# Substitutions in a minibinder designed against ferredoxin

The starting design is an 86-residue helical minibinder modelled against a ferredoxin from Actinomycetes. It meets the target with its N-terminal loop and its first and fourth helices.

Target sequence: MSDTQWRLEVDRHLCISSGMCVGIAPDHFELEGDGSHATADVVDQDEAVVDAAESCPVEAIRVLSAASGDLVAPAD

Starting design: SFRHMSLAEKVAPQILYVLSMAAKEGGEHVRRIAERLLRQAERKMRRGVTRRNMIELLRELIEEIKNEPDLAQVRSIFEGLLAVLQ

Structure prediction before any mutation:
Amino acid sequence: MSDTQWRLEVDRHLCISSGMCVGIAPDHFELEGDGSHATADVVDQDEAVVDAAESCPVEAIRVLSAASGDLVAPAD
Amino acid sequence: SFRHMSLAEKVAPQILYVLSMAAKEGGEHVRRIAERLLRQAERKMRRGVTRRNMIELLRELIEEIKNEPDLAQVRSIFEGLLAVLQ
């Protein structure tokens, strides 16, 4: 994996299915019957996925460095 | 950025988004209700986006749509948001 790519994780057990992550980052998330899903697990860096992760009140979305595994978002 | 927002400040745009999507994609009956609820939500938010105000708002919205089967998904989302704040 490239050190310029991110890995996306969605915890469907936490997800409230509002669809706002799809509204923020439509290229990267889709809403299904059991919650939000990443359309691809590894993506080129895109601020929209950070915005989606940080907008989530239940922090169901995690953005990780594909190379290091370090948490990129949500920060804090 | 979302990083410095309180939990209430993250929940508020979720309420507005869900209602706006219901108004946009619903039939005439759903649209009328969702547009009314959007104005109610905006009025409450002008009084302050606080945990207490968002709990009160969500309780009001859930009650308003409890007997609306076409808004059952919206009610379920609001119940989840309410649980986050309590």

In the binder's loop, Phe2 rests against the helical target residues Ile24, Asp51, Glu54 and Ser55, while Arg3 touches target Glu54. Along helix 1, Leu7, Lys10 and Val11 gather around target Pro57, Pro13 meets target Met20, and Val18 meets target Ser18. Binder Gln14 hydrogen-bonds to target Ser18 and lies against target Met20 and Pro57. Binder Tyr17 covers target Gly19, Met20 and Gly23, hydrogen-bonding to the Gly19 backbone. From helix 4, Ile77 and Leu81 lean on the target loop that runs through Ile16, Ser17 and Ser18.

All structures and outcomes here come from computer prediction, and none is measured. Each mutant is made from, and compared with, the parent sequence, meaning the best binder design so far.

## Arg3Ile and Tyr17Met

With Arg3Ile and Tyr17Met, predicted binding goes down sharply. The mutant cannot be placed reliably on the target, so its contacts are unknown. Isoleucine removes a positive charge beside target Glu54, and methionine lacks the ring and hydroxyl that tyrosine presents to target Gly19. Either loss could matter, and neither substitution is kept.

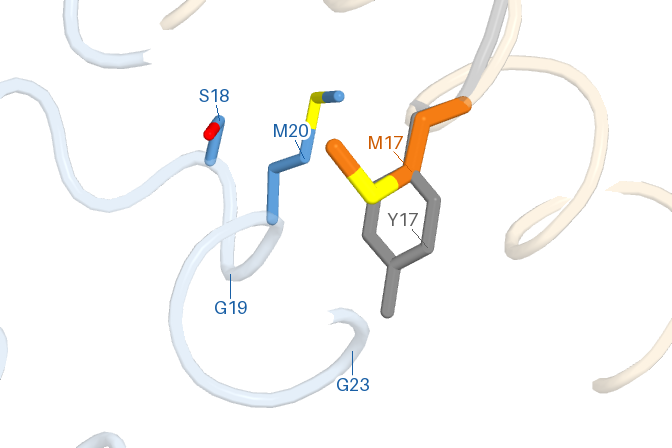
Tyr17Met is laid onto the parent's pose, with the old side chain gray, the new one orange, and target Ser18, Gly19, Met20 and Gly23 blue. These views use one predicted model apiece and draw its polar contacts as dashes; only those that persist from model to model count as bonds in the text.

## Phe2Tyr and Gly80Phe

After Phe2Tyr and Gly80Phe, the binder is expected to bind far more loosely, and its position becomes uncertain. Tyrosine adds a hydroxyl to the ring beside target Ile24 and Asp51. In helix 4, phenylalanine adds bulk where glycine only grazes target Ile16. Crowding at either site is plausible, and the parent sequence stands.

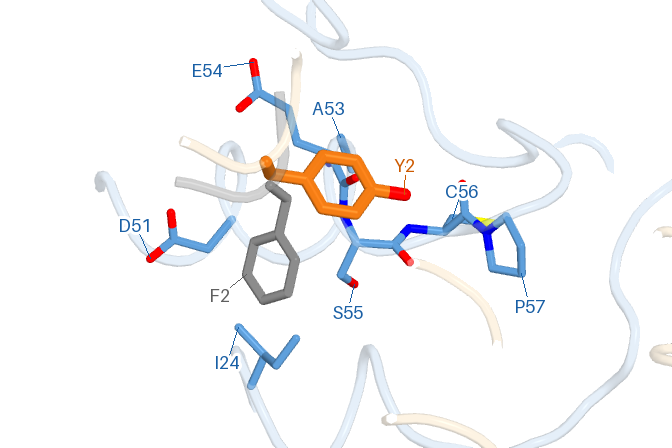
Phe2Tyr is laid onto the parent's pose near target Ile24, Asp51, Glu54 and Ser55.

## Lys10Met and Tyr17Ile

Against the parent sequence, Lys10Met with Tyr17Ile loses heavily on predicted binding. No dependable pose emerges. Methionine retains a long side chain near target Pro57 but drops lysine's charge, while branched isoleucine cannot reproduce tyrosine's side-chain hydrogen bond to target Gly19. The effects cannot be separated, and both substitutions are discarded.

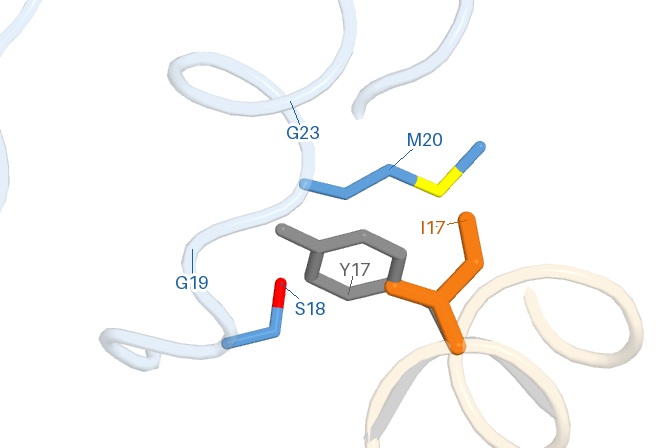
Tyr17Ile is overlaid on the parent's pose beside target Gly19, Met20 and Gly23.

## Phe2Pro and Ile77Gly

Predicted affinity after Phe2Pro and Ile77Gly is greatly reduced. Proline removes the aromatic ring beside target Ile24 and constrains the binder's loop. Glycine strips away the side chain touching target Ser17 and Ser18 and may loosen helix 4. Without a trustworthy model of the complex, these remain possible explanations only. The pair is dropped.

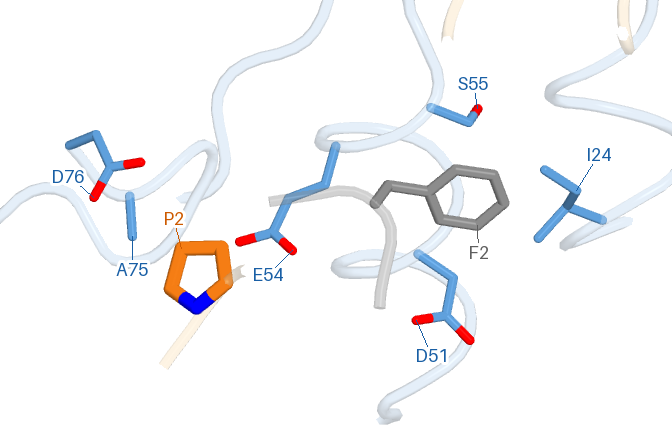
Phe2Pro is laid onto the parent's pose near target Ile24, Asp51, Glu54 and Ser55.

## Tyr17Gln

The Tyr17Gln mutant is modelled as a severely compromised binder. It has no well-defined placement and is not kept. Because this substitution comes alone, the loss can be assigned to position 17. Glutamine can donate hydrogen bonds, so that ability by itself seems insufficient to replace tyrosine at target Gly19.

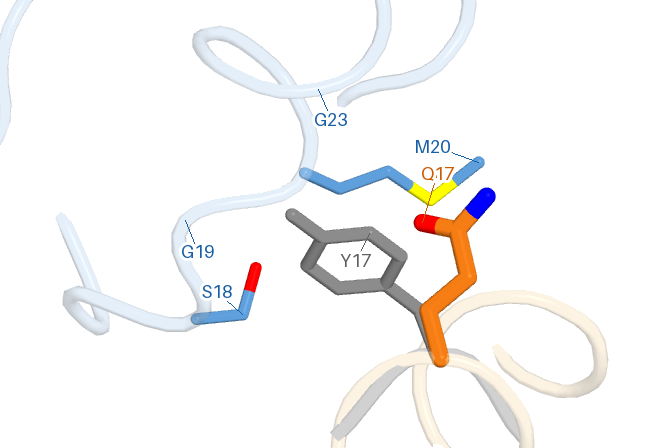
Tyr17Gln is overlaid on the parent's pose beside target Gly19, Met20 and Gly23.

## Tyr17Ala

With Tyr17Ala, computed binding falls steeply, and the pose is again unresolved. Alanine suits a helix, which makes lost contact a likelier cause than damage to helix 1. Target Gly19 and Gly23 have no side chains, leaving a shallow surface that a ring can cover and a methyl group probably cannot. Tyrosine stays.

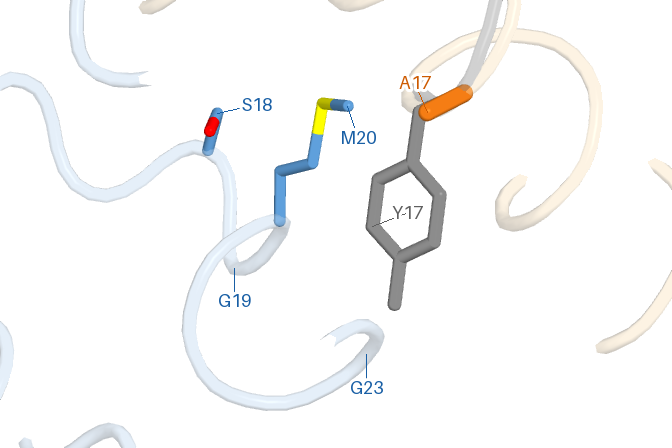
Tyr17Ala is laid onto the parent's pose facing target Gly19, Met20 and Gly23.

## Phe2Asn and Ile77Phe

After Phe2Asn and Ile77Phe, the binder is predicted to hold much more weakly, with no reliable arrangement on the target. Asparagine offers a small polar group where phenylalanine lies against target Ile24, and a ring at binder position 77 may crowd target Ser17 and Ser18. Neither is carried forward.

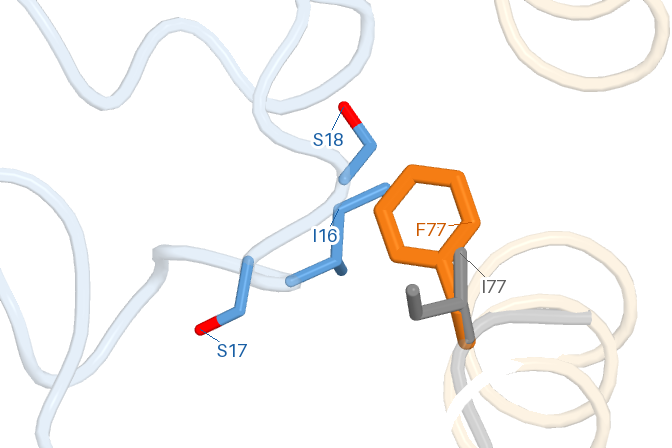
Ile77Phe is overlaid on the parent's pose beside target Ile16, Ser17 and Ser18.

## Pro13Met and Ile77Thr

Against the parent sequence, Pro13Met with Ile77Thr wins on predicted binding. Binder Met13 touches target Met20 as proline does, but restores a backbone NH, which may make helix 1 more regular. Where Ile77 simply rests against target Ser17 and Ser18, Thr77 contacts target Ile16 and Ser18 and hydrogen-bonds to the Ile16 backbone. A small hydroxyl-bearing side chain suits a loop with exposed backbone groups.

Elsewhere, binder Lys10 gains a hydrogen bond to the backbone of target Glu54, and binder Val84 reaches target Val58. Both substitutions enter the parent sequence, although this mutant cannot divide the credit between them.

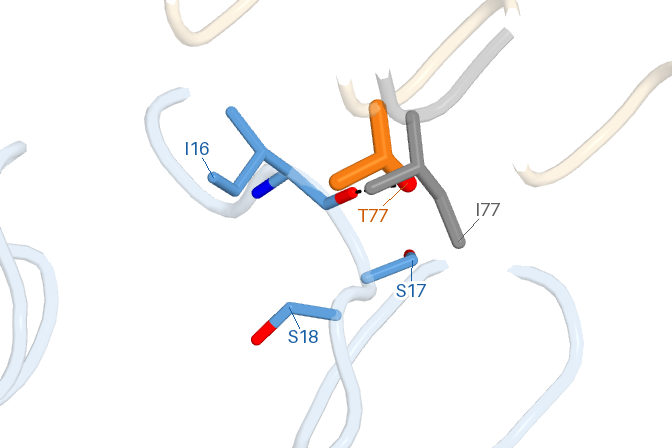
Ile77Thr is shown beside target Ile16, Ser17 and Ser18.

## Phe2Leu and Gln73Ser

Expected affinity after Phe2Leu and Gln73Ser is reduced. In the parent sequence, Phe2 now spans target Met20, Ile24, Asp51, Glu54 and Ser55, of which leucine retains only Asp51 and Ser55. In helix 4, Ser73 gives up glutamine's faint contact with target Ile16 and Ser17. Binder Val11 and Thr77 also lose their packing against target Pro57 and Ile16, respectively. Leucine's shorter reach is a plausible cause, though not an isolated one, and the pair is dropped.

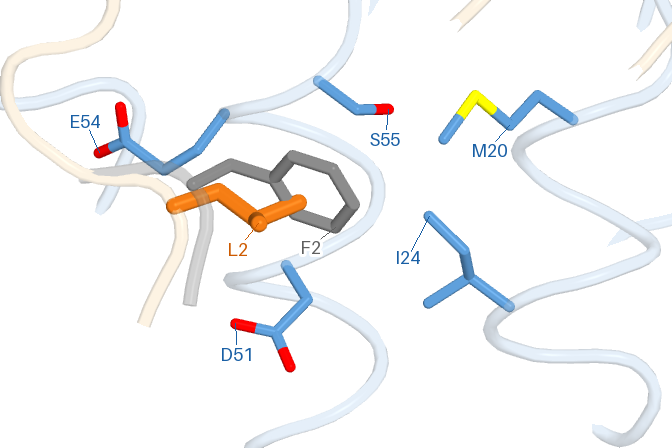
Phe2Leu is shown with target Met20, Ile24, Asp51, Glu54 and Ser55.

## Gln14Asn

The Gln14Asn mutant behaves as an improved binder in the prediction. Asparagine preserves the hydrogen bonds that glutamine now makes to target Ser18 and the backbone of target Ser55. It remains against target Met20 and Pro57 and also nestles against Ser18. An amide on a stem shorter by one methylene may let the surfaces fit more closely. Binder Arg3 gains contact with target Glu54 and binder Leu81 with target Pro57, while binder Val11 loses that proline. Asn14 joins the parent sequence.

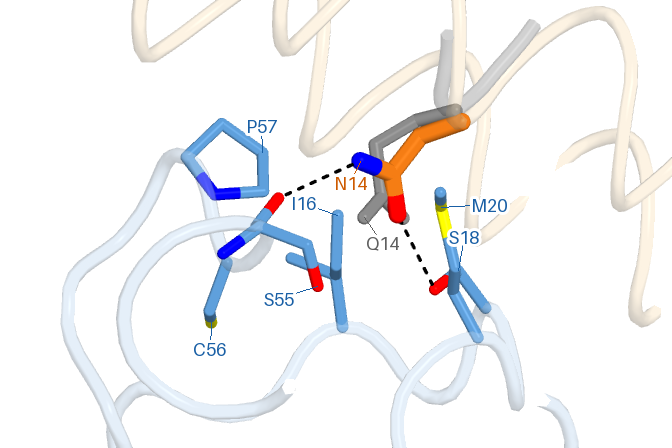
Gln14Asn is shown among target Ser18, Met20, Ser55 and Pro57.

## Thr77Ile

With the reversion Thr77Ile, predicted binding goes down. In the parent sequence, threonine hydrogen-bonds to the backbone of target Ile16 and Ser17, whereas isoleucine only leans on target Ser17 and Ser18. This mutant isolates position 77 and suggests that the hydroxyl is worth more here than extra nonpolar surface. Thr77 stays.

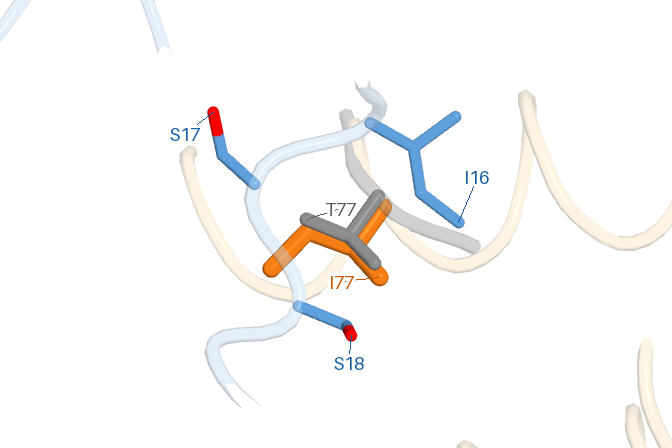
Thr77Ile is shown beside target Ile16, Ser17 and Ser18.

## Arg3Pro and Tyr17Val

After Arg3Pro and Tyr17Val, the binder is expected to bind far more loosely and cannot be positioned with confidence. Proline replaces an arginine that touches target Glu54 and Ala75. Valine is probably too short to span target Ser18 to Gly23 as tyrosine does, and it has no hydroxyl. Both are discarded.

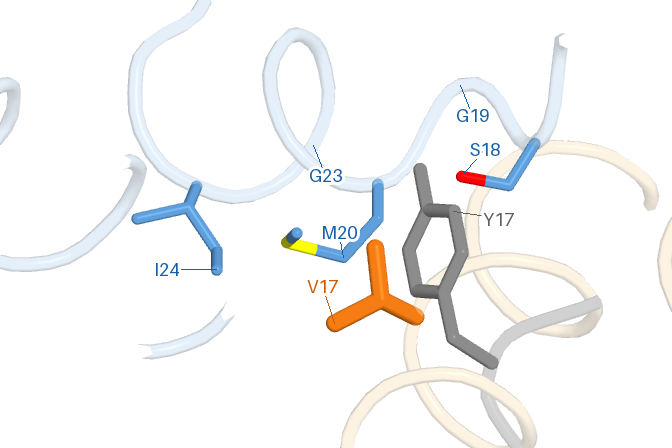
Tyr17Val is shown with target Ser18, Gly19, Met20, Gly23 and Ile24.

## Asn14His and Thr77Ile

Against the parent sequence, Asn14His with Thr77Ile loses by a wide margin on computed binding. Histidine touches target Met20, Ser55 and Pro57 but makes none of asparagine's hydrogen bonds. Ile77 again forfeits the bonds to the target's loop backbone, and binder Leu81 loses target Pro57. The drop exceeds that of Thr77Ile alone, suggesting that histidine adds its own penalty, perhaps because its rigid ring cannot adopt the amide's geometry. Neither is kept.

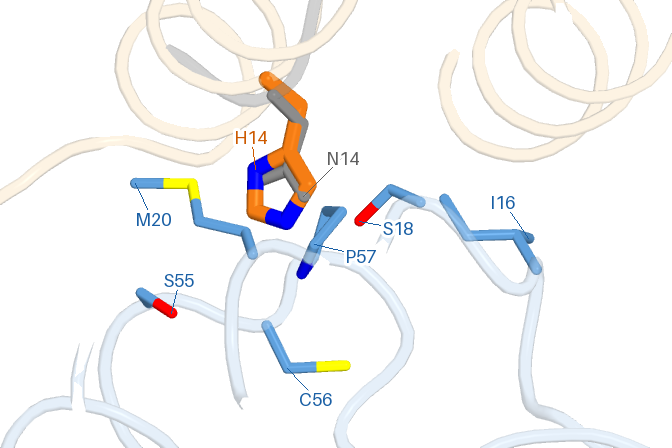
Asn14His is shown among target Ser18, Met20, Ser55 and Pro57.

## Asn14Trp and Leu81Tyr

Modelled affinity after Asn14Trp and Leu81Tyr is much reduced, and the complex has no dependable geometry. In the parent sequence, both positions touch target Pro57, so enlarging them together may overfill that space. Tryptophan also removes the amide that bonds to target Ser18 and Ser55. The parent sequence stands.

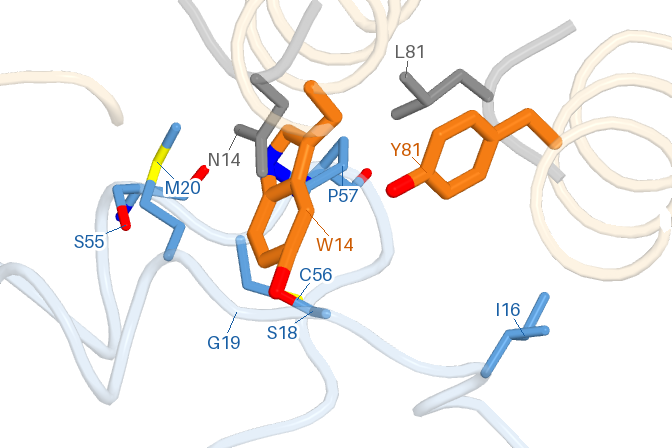
Asn14Trp and Leu81Tyr are shown near target Ile16, Ser18, Met20, Ser55 and Pro57.

## Val18Tyr

The Val18Tyr mutant is predicted to be a badly compromised binder. Valine sits against target Ser18, which binder Asn14, Tyr17 and Thr77 also contact. A large ring probably does not fit among them, although the mutant's placement is too uncertain to show a clash. Val18 is retained.

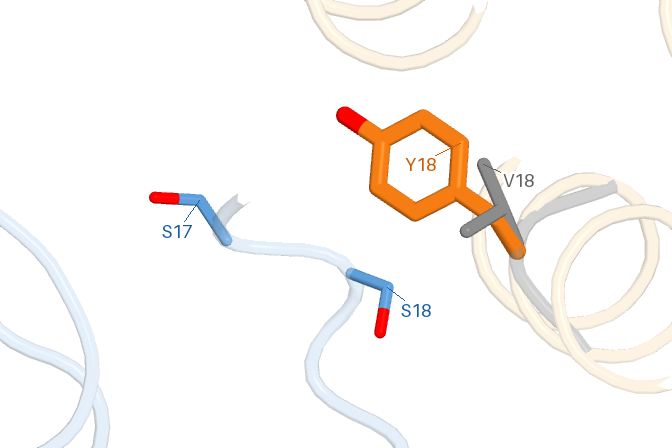
Val18Tyr is shown beside target Ser17 and Ser18.

## Ala12Gly and Leu19Ser

With Ala12Gly and Leu19Ser, predicted binding goes up. Both positions lie in helix 1, and neither makes steady contact with the target before or after substitution, so the contacts do not explain the gain. An indirect effect on how the helix sits is possible. Both substitutions pass into the parent sequence.

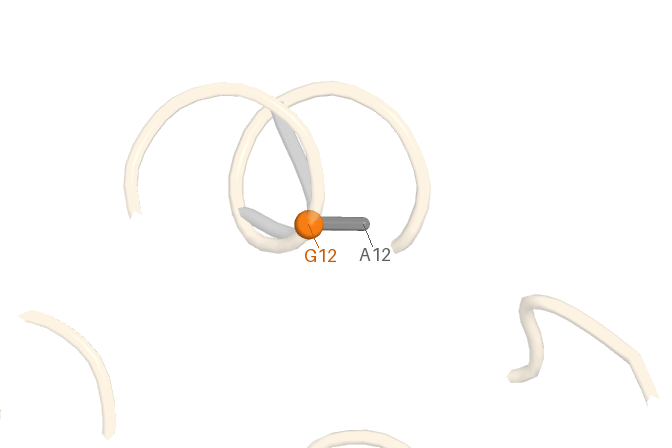
Ala12Gly is shown with no target residue close enough to be drawn.

## Leu7Ile and Tyr17Val

After Leu7Ile and Tyr17Val, the binder is predicted to bind much more loosely. Ile7 keeps leucine's contact with target Pro57. Val17 still touches target Gly19 and Met20, but loses target Ser18, Gly23 and the hydrogen bond to Gly19. Binder Val84 also leaves target Val58. New contacts from binder Asn14 to target Ser18 and binder Met21 to target Gly19 evidently do not compensate. Position 17 is the likelier cause, given its single mutants, and the pair is dropped.

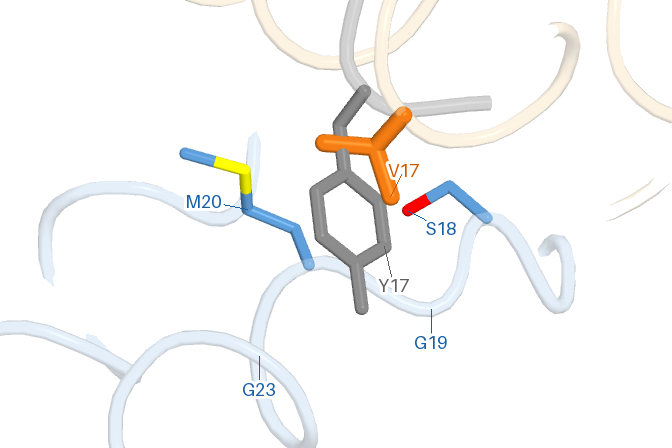
Tyr17Val is shown facing target Ser18, Gly19, Met20 and Gly23.

## Phe2Val and Leu81Ala

Against the parent sequence, Phe2Val with Leu81Ala falls far behind on predicted binding and yields no settled pose. Both substitutions shrink hydrophobic side chains, one beside target Met20 and Ile24, the other beside target Ile16 and Pro57. The binder probably buries less nonpolar surface as a result, and neither is kept.

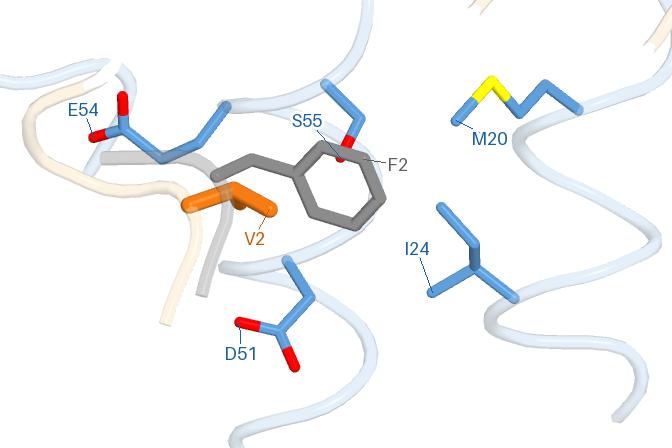
Phe2Val is shown with target Met20, Ile24, Asp51, Glu54 and Ser55.

## Phe2Ile and Arg3Pro

Computed affinity after Phe2Ile and Arg3Pro is greatly reduced. Of phenylalanine's broad patch, Ile2 keeps only target Glu54, and Pro3 loses arginine's glancing contact with target Glu54 and Ala75. The binder's N-terminal region appears to shift: Met5 meets target Ser55, and Lys10 exchanges its hydrogen bond to target Glu54 for a salt bridge with target Glu59. Binder Thr77 also loses its packing against target Ile16. A new salt bridge thus need not signal a better interface, and the pair is discarded.

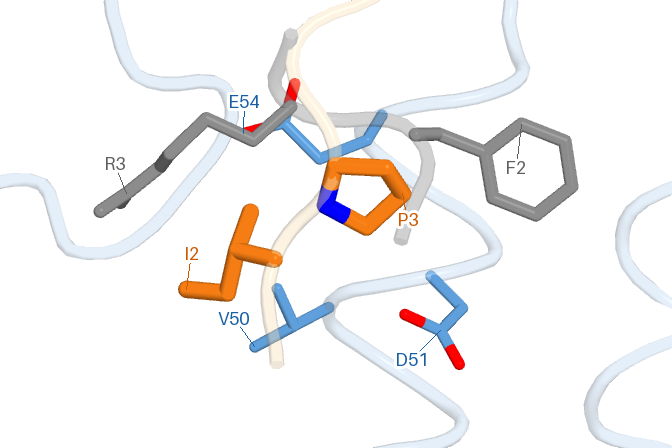
Phe2Ile and Arg3Pro are shown near target Val50, Asp51 and Glu54, with the parent binder laid onto the mutant's pose.

## Ala12Gly, Pro13Met, Gln14Asn, Leu19Ser and Ile77Thr together

The best design overall carries these five substitutions. It is predicted to bind far better than the starting design, and its interface is modelled with confidence.

Final design: SFRHMSLAEKVGMNILYVSSMAAKEGGEHVRRIAERLLRQAERKMRRGVTRRNMIELLRELIEEIKNEPDLAQVRSTFEGLLAVLQ

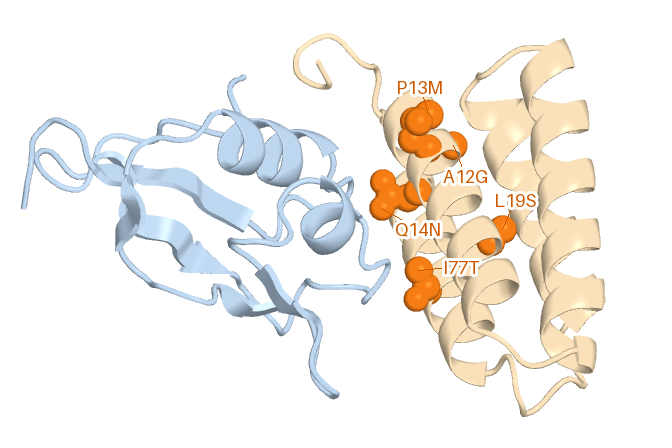
The final complex shows the target in pale blue and the binder in pale orange, with side chains that differ from the start as orange spheres.

## What this target wants from a binder

The predictions favor aromatic side chains at binder positions 2 and 17. Phe2 spreads across target Met20, Ile24, Asp51, Glu54 and Ser55, while Tyr17 covers the surface around target Gly19 and Gly23 and bonds to its backbone. Every mutant that replaces either residue fares worse. The evidence is firmer for Tyr17, because Phe2 is never substituted alone.

At positions 14 and 77, the predictions favor short polar side chains. Binder Asn14 bridges target Ser18 and the Ser55 backbone, and binder Thr77 bonds to the backbone of target Ile16. Single substitutions support both choices. Around them, the final model places nonpolar binder residues: Leu7 against target Pro57, Met13 against target Met20, Val18 against target Ser18, Leu81 against target Ile16 and Pro57, and Val84 against target Val58. Binder Lys10 adds a salt bridge and a backbone hydrogen bond with target Glu54.

The predictions disfavor giving up either aromatic residue, returning position 77 to isoleucine, and placing a bulky ring at position 18. Rings at positions 14, 77, 80 and 81 also appear best avoided, although that evidence comes only from paired substitutions.